Editing an antibody against a UBP-type domain-containing protein

The target was a UBP-type domain-containing protein from Bilateria.

Target sequence: MAEGSSGACGGGGVSTFLLVDNPEVETMHAVIPLEWCKHLESISPVPAAGISTSASCEECKDSHENWVCLHCYKVLCGRFVHEHMLLHGVSQEHYMVLSFSDLSVWCYACESYVHNDLLMDAKRAAHRDKFGEDIPNTN

Starting antibody Fv: VH: EVQLQQSGPELVKPGASVKISCKASGYSFLIGYLHWVKQSHGKSLEWVGYTFPDLNVAGYNQKFKSKATLTLDNSSRTAYMELRSLTSEDSAVYYCVRFIDNEFHPGDHYWGQGTTLTVSS VL: DIKMTQSPSSMYASLGERVTITCKASQGISNYLSWFQQKPGKSPKTLIYRASYLYDGVPSRFSGSGSGQDYSLTISSLEYEDMGIYYCLQTNSYPLTFGAGTKLELK

Predicted starting complex, target first:
């Protein structure tokens, strides 16, 4: 029986969802991102308009805990609101999302953070919008 | 368990510079922010700035922009804060703080043990 | 900058007593408020995140409430280990800003 590794992207990306519904249960404290995930092939270029980190959820208009989809660039909320981004990710098969809270990237299908050079344009655009100018670590 | 291990206490003369380190174990710097916080007189807490390790960038509280330089070395999982032109007002305990805050790791603030800096003539 | 006004600056309380500490922000912070506990000689430890959520491993006698500009930390029944200094922190806007702290001592 071939075991689908959570780090190898298996498509069963809701197990951490149940753990998130019970915040007293530690999901994983080791925070080591994948360096590659096949779902990186599905991301799109940052729109010319950029990324607005203050944008509200497109479904419920809530301004808390929003993510941006790295395929279609919809802004939708997380579990502490109404989980519209998870519903979108599953229904549209858009698995790569960037958090407006801490600018991390998560893959729903692989149930992991992902760090890769292909994500840097989106991270820079979000960082610039959230903090003003992109300030390189030149000091 | 995640740990942020900071360099030991520093006793320095006014006008000097000091570089405080913060090394992570059991944790990648590539997720979330690393913040630096100054605690004066065992009470007053002030945010100095952050590094965003994934982009290798830093941002500063304007109050500290001319005082502090925040850097990191991802290969050694170590962040640094350099404080320059030291005066007695810089005497404090300095903390590094790992901050991850999304639905998968909500409110994940881990504080280093602190580094005591004493500036004395 | 968002000013965080924390009250009281210090207090004495007895074991088993209900204790309430408040923070008021100079503008709305949309529940981006954390509470920390610091014991003498130790680094701060997170108690509450996002105004009302209990951090993992924190005893259930701690709770947070509030919205907009007004937030509270409550200890339902004070225990000996709860002595220390309590801080609030807003993470809604940069620069991040802390309350001045509340020193909690046993009678």

All structures and binding effects described here were computed, not measured.

The first variant changed heavy chain (HC) Ile100 to Leu, His105 to Asn and Tyr110 to Ile, numbering each chain sequentially. In CDR-H3, the isoleucine and histidine had touched target Val31, while the histidine hydrogen-bonded to target Tyr113 and the tyrosine to target His29. The calculation favored this variant, which became the running best. HC Leu100 additionally reached target Asp102, HC Asn105 kept the hydrogen bond, and HC Ile110 made no steady contact. The leucine's reach may have helped, although no edit was isolated.

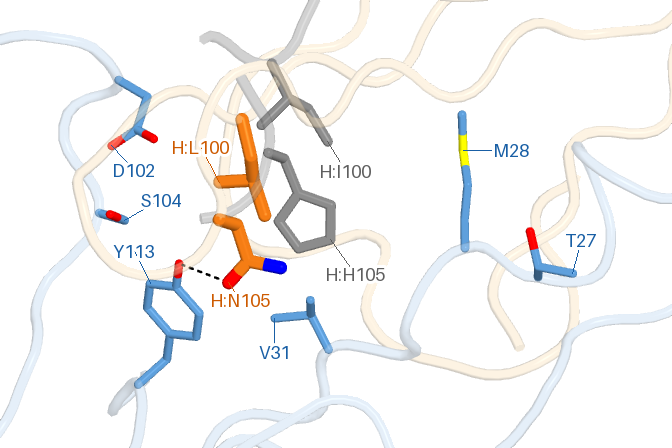
HC His105 to Asn and Ile100 to Leu near target Val31, Asp102 and Tyr113, with old side chains gray, new ones orange and target residues blue. Throughout, dashed lines are the polar contacts of just the one model drawn; a bond that most other predictions lack is treated as absent in the text.

HC Asp54 to Ser and Leu55 to Ser shortened CDR-H2 side chains. The aspartate had formed a salt bridge with target Lys123, and the leucine had rested on target Met120, Lys123, Arg124 and His127. This pair was strongly disfavored. The serines made almost no contact and the antibody shifted, probably because they were too short to cover this helical surface.

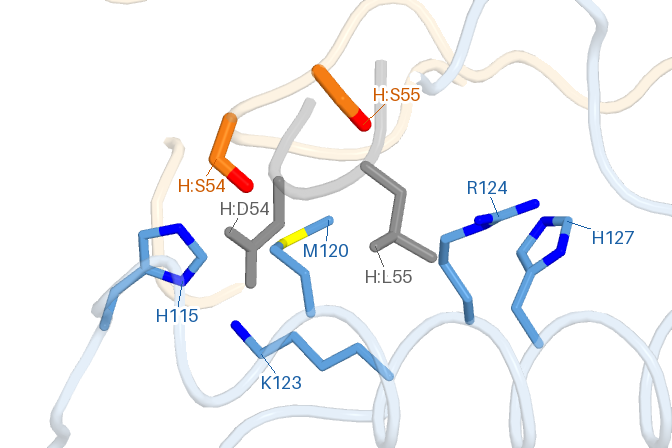
HC Asp54 to Ser and Leu55 to Ser beside target Met120, Lys123 and His127.

Next came HC Ala58 to His and Asn102 to Thr. The alanine had shared a backbone hydrogen bond with target Ile135, while the asparagine hydrogen-bonded to target Asp102, Ser104 and Tyr113. The calculation heavily disfavored the variant. The histidine lost contact, and the threonine retained only the Tyr113 bond. An amide can bridge several polar partners, which a shorter hydroxyl side chain apparently could not do here.

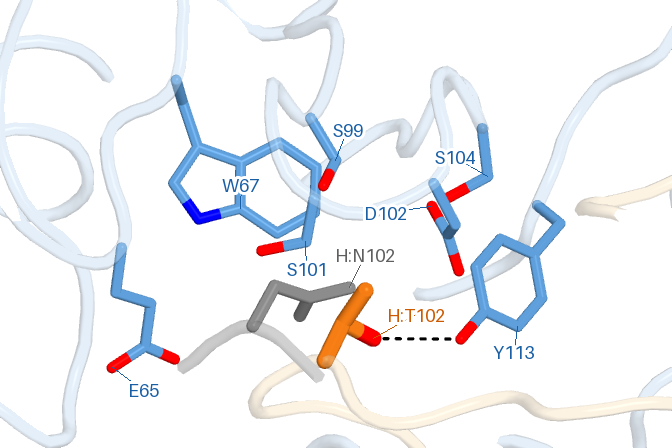
HC Asn102 to Thr among target Trp67, Asp102, Ser104 and Tyr113.

HC Ser28 to Thr and Leu55 to Pro altered residues lying against target Pro33 and the Lys123 helix, respectively. The result was strongly disfavored. The threonine grazed target Val31, the proline held only target His127, and neighboring CDR-H1 contacts were lost as the antibody moved. Losing the leucine's broad packing was again a plausible cost.

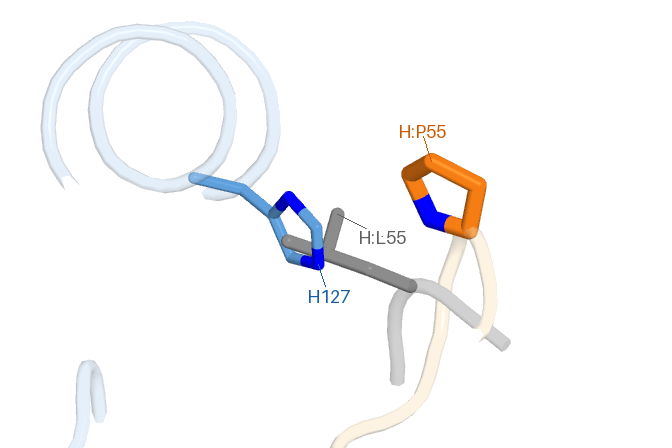
HC Leu55 to Pro beside target His127, with the old binder laid onto the new pose.

HC Tyr33 to Phe was paired with HC Asn105 to Ser. The tyrosine had touched target Asp102, Leu103 and Phe131, and the asparagine had hydrogen-bonded to target Tyr113. The calculation neither favored nor disfavored the pair, so the running best stayed. Phenylalanine kept the same neighbors and serine kept the bond, suggesting that the tyrosine's hydroxyl was dispensable.

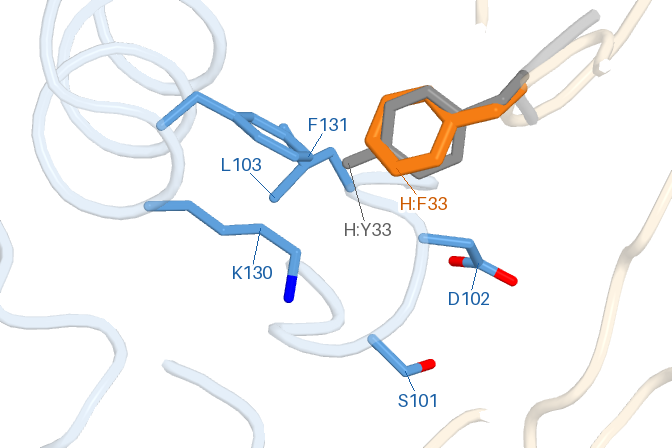
HC Tyr33 to Phe near target Asp102, Leu103 and Phe131.

Another variant combined HC Asp54 to Lys, HC Asn56 to Asp and light chain (LC) Tyr49 to Phe. The old residues had engaged target Lys123, Asn137 and Phe80, respectively. It was disfavored by the calculation. In a shifted pose, the lysine touched only target Met120, the aspartate had no steady partner, and the phenylalanine merely brushed target Phe80. Replacing a salt-bridging acid with a positive charge likely contributed.

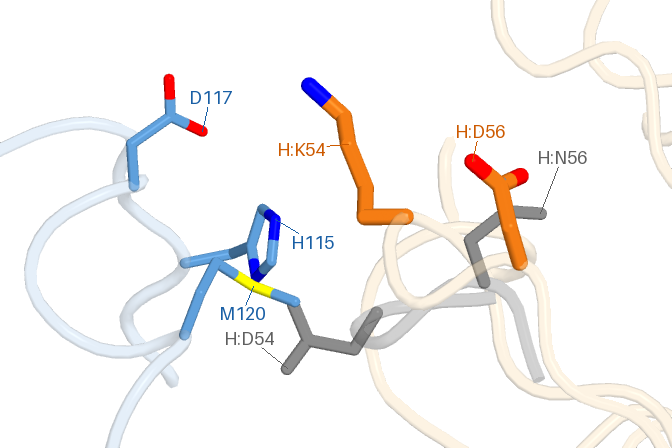
HC Asp54 to Lys and Asn56 to Asp near target His115 and Met120, with the old binder laid onto the new pose.

HC Ala58 to Ile came with HC Glu103 to His. The alanine's backbone had bonded to target Ile135. The glutamate had nestled against target Trp67, Gly78, Arg79 and Phe80, hydrogen-bonding there despite the nearby target acids Glu65 and Glu83. The calculation strongly disfavored this combination. No reliable binding pose emerged, so new contacts could not explain the result.

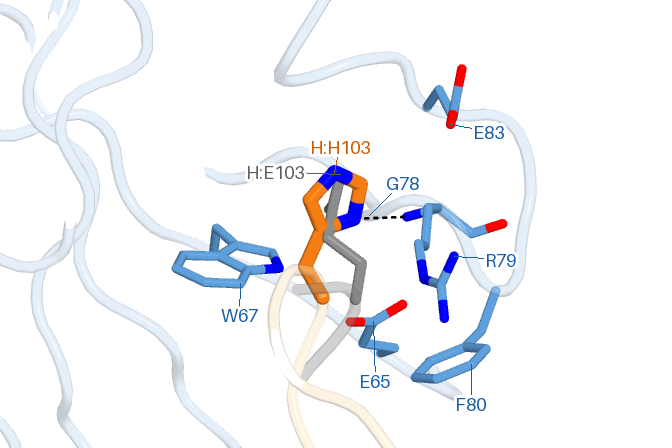
HC Glu103 to His with target Trp67, Arg79 and Phe80.

HC Asn102 to Gly, HC Asn105 to Ser and LC Ser30 to Thr followed. Both asparagines had belonged to the polar network around target Tyr113, while the serine skimmed target His64. The variant was heavily disfavored, and the antibody could not be placed with confidence. Since HC Ser105 had been tolerated earlier, suspicion fell on the glycine, which removed an amide and may have loosened the loop.

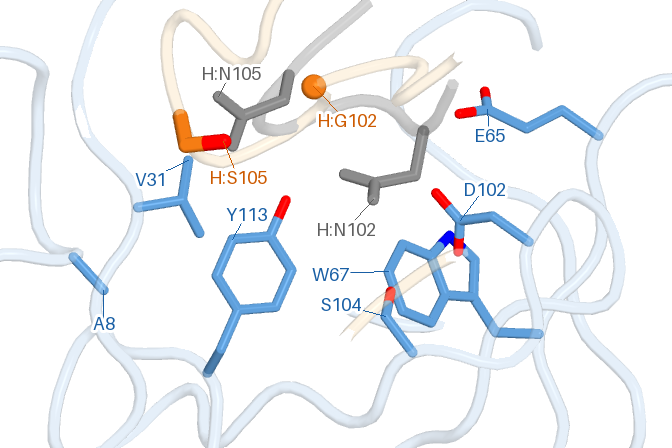
HC Asn102 to Gly and Asn105 to Ser near target Asp102 and Tyr113, with the variant laid onto the earlier pose.

HC Phe52 to Leu and Leu100 to Ala reduced hydrophobic bulk. The ring had spanned target Leu103 and His127, and the old leucine had met target Val31 and Asp102. These edits were strongly disfavored. The pose moved, HC Leu52 kept only target Leu103, and the alanine held nothing steadily. The smaller side chains probably left the interface underfilled.

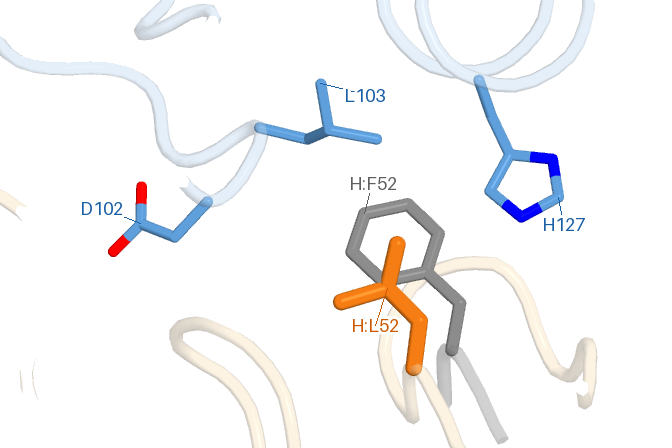
HC Phe52 to Leu beside target Leu103 and His127.

HC Leu100 to Tyr and Pro106 to Arg added bulk where the leucine had touched target Val31 and Asp102, and the proline target Phe80. The calculation disfavored them by a wide margin. The tyrosine found no steady partner, the arginine lay against target Met28, and HC Asp101 lost a backbone bond to target Asp102. The larger residues may have unseated CDR-H3.

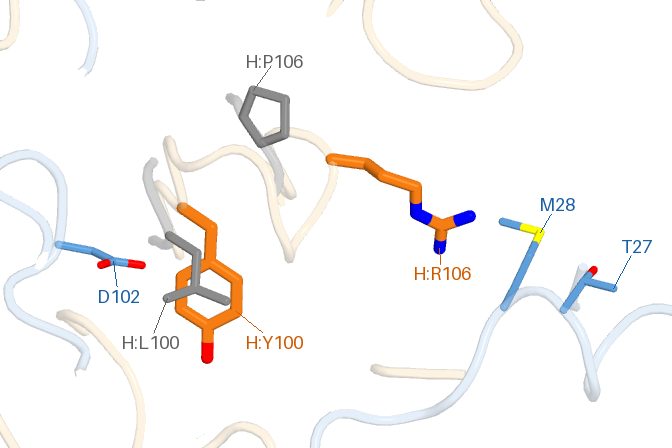
HC Leu100 to Tyr and Pro106 to Arg near target Met28 and Asp102, with the old binder laid onto the new pose.

In CDR-H1, HC Ile31 to Leu was joined with Tyr33 to Phe. The isoleucine had contacted target Val31, Pro33 and Tyr113, and the tyrosine target Asp102, Leu103 and Phe131. This variant was favored, and both edits entered the running best. The antibody shifted, with the leucine giving up target Pro33 and the phenylalanine retaining its predecessor's partners. These contacts did not explain the gain. The earlier neutral variant containing HC Phe33 hinted at a role for leucine's shape, without isolating it.

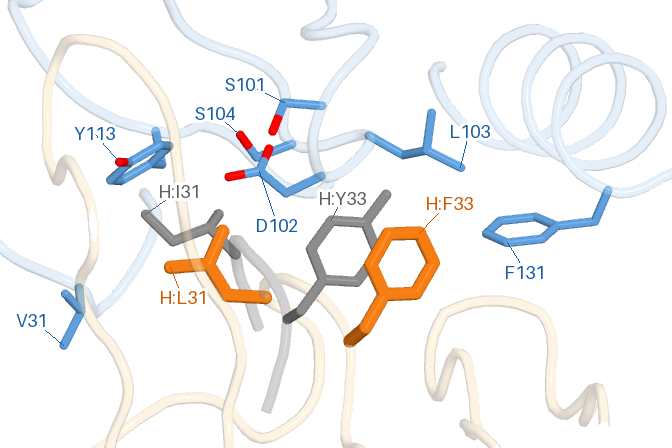
HC Ile31 to Leu and Tyr33 to Phe near target Val31, Leu103, Tyr113 and Phe131.

On that background came HC Leu31 to Ile and LC Tyr94 to His. The leucine had rested on target Val31 and Tyr113, the tyrosine on target Phe131 and Ile135. The calculation disfavored the pair. As the pose shifted, the isoleucine regained target Pro33, but the histidine lost target Ile135. A smaller, more polar ring may have suited that hydrophobic patch less well, though the reversion could also have mattered.

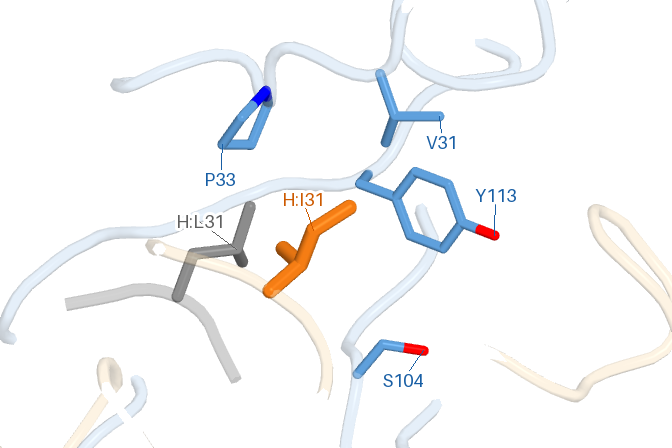
HC Leu31 to Ile beside target Val31, Pro33 and Tyr113.

HC Asp54 to Asn and Asp101 to Arg replaced acidic residues. The former had paired with target Lys123, while the latter's backbone bonded to target Ser101 and Asp102. The outcome was strongly disfavored. In an altered pose, the asparagine hydrogen-bonded to target His115 and Lys123, and the arginine kept only the Ser101 bond. Neutral hydrogen bonds may not have compensated for the salt bridge, or the arginine may have disturbed CDR-H3.

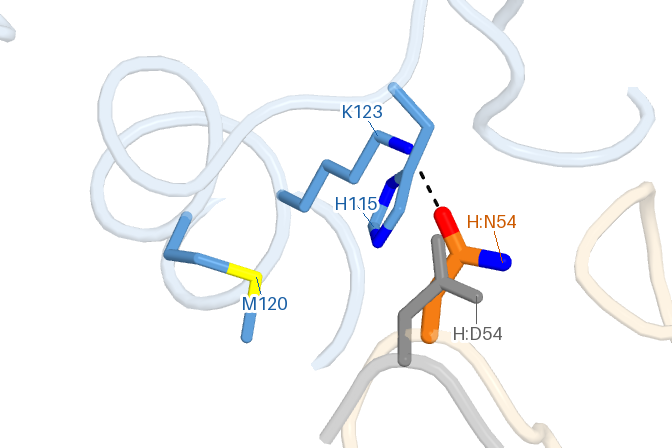
HC Asp54 to Asn near target His115, Met120 and Lys123.

HC Leu31 to Ile, Phe99 to Leu and Leu100 to Asp were tried together. HC Leu31 had touched target Val31 and Tyr113, HC Phe99 had grazed target Asp102, and HC Leu100 had lain against target Asp102 and Tyr113. The calculation disfavored this set. The isoleucine traded target Val31 for Pro33, HC Leu99 lost contact, and the new aspartate sat beside target Asp102. Repulsion between those acids could explain why neighboring HC Asp101 lost its backbone bonds.

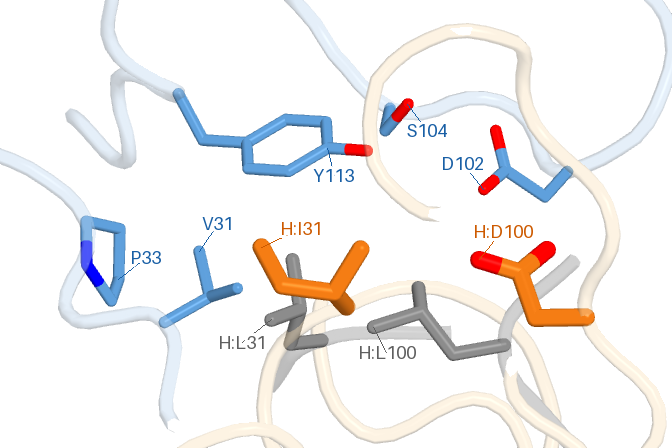
HC Leu31 to Ile and Leu100 to Asp near target Pro33, Asp102 and Tyr113.

HC Gly32 to Pro and Asp108 to Asn involved residues only lightly touching target Asp102 and Val31, respectively. The variant was strongly disfavored. The proline still grazed its partner and the asparagine had none, but the pose moved and HC Leu100 and Asp101 lost contacts. Proline's backbone constraints may have acted indirectly on the neighboring loop.

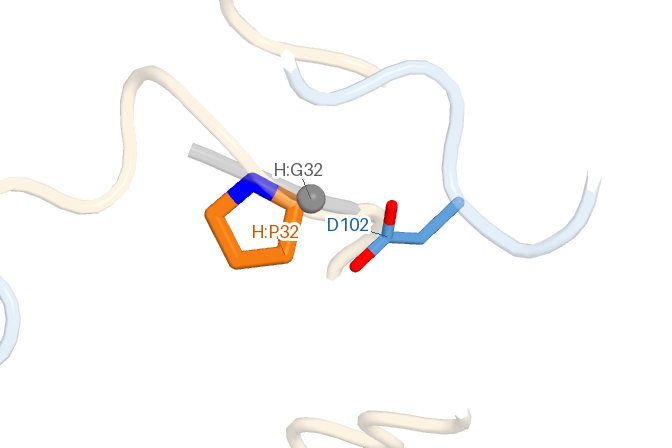
HC Gly32 to Pro beside target Asp102.

HC Gly32 to Tyr and Glu103 to Phe introduced aromatic rings. The glycine had sat near target Asp102, and the glutamate had hydrogen-bonded to target Trp67 and Arg79. The calculation heavily disfavored the pair and gave no dependable pose. Crowding at the glycine site and loss of the glutamate's polar interactions were both possible causes.

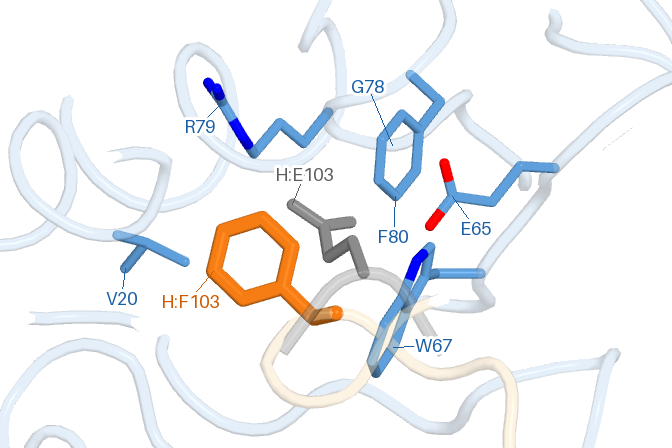
HC Glu103 to Phe with target Trp67, Arg79 and Phe80.

The overall best carried HC Ile31 to Leu, Tyr33 to Phe, Ile100 to Leu, His105 to Asn and Tyr110 to Ile. It was strongly favored over the starting antibody, with a confidently predicted interface.

Final sequence: VH: EVQLQQSGPELVKPGASVKISCKASGYSFLLGFLHWVKQSHGKSLEWVGYTFPDLNVAGYNQKFKSKATLTLDNSSRTAYMELRSLTSEDSAVYYCVRFLDNEFNPGDHIWGQGTTLTVSS VL: DIKMTQSPSSMYASLGERVTITCKASQGISNYLSWFQQKPGKSPKTLIYRASYLYDGVPSRFSGSGSGQDYSLTISSLEYEDMGIYYCLQTNSYPLTFGAGTKLELK

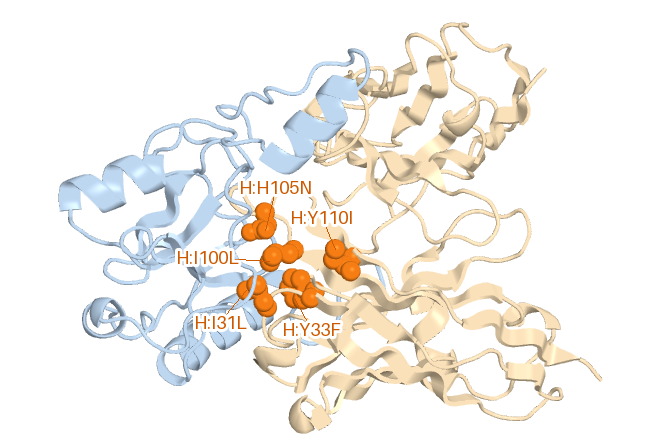
The final complex, with the target pale blue, the binder pale orange and side chains differing from the start as orange spheres.

Against this target, the predictions favored a polar CDR-H3 core: an amide at HC 102 bridging target Asp102, Ser104 and Tyr113, glutamate at HC 103 beside target Trp67, and a small hydrogen-bonding residue at HC 105. Around it they favored leucines at HC 31 and 100, an aromatic ring at HC 33, and HC Phe52, Asp54 and Leu55 supplying packing and a salt bridge along the target's Lys123 helix. LC Tyr94 covered target Phe131 and Ile135. HC Phe104 on target Trp67 and LC Arg50 paired with target Glu65 also formed part of the modelled interface, but were never edited.

The predictions argued against trimming the CDR-H2 side chains, removing the charge at HC 54, placing a tiny, aromatic or acidic residue at HC 100, or putting proline or tyrosine at HC Gly32. Because every variant combined edits, each preference for a single position remained an inference.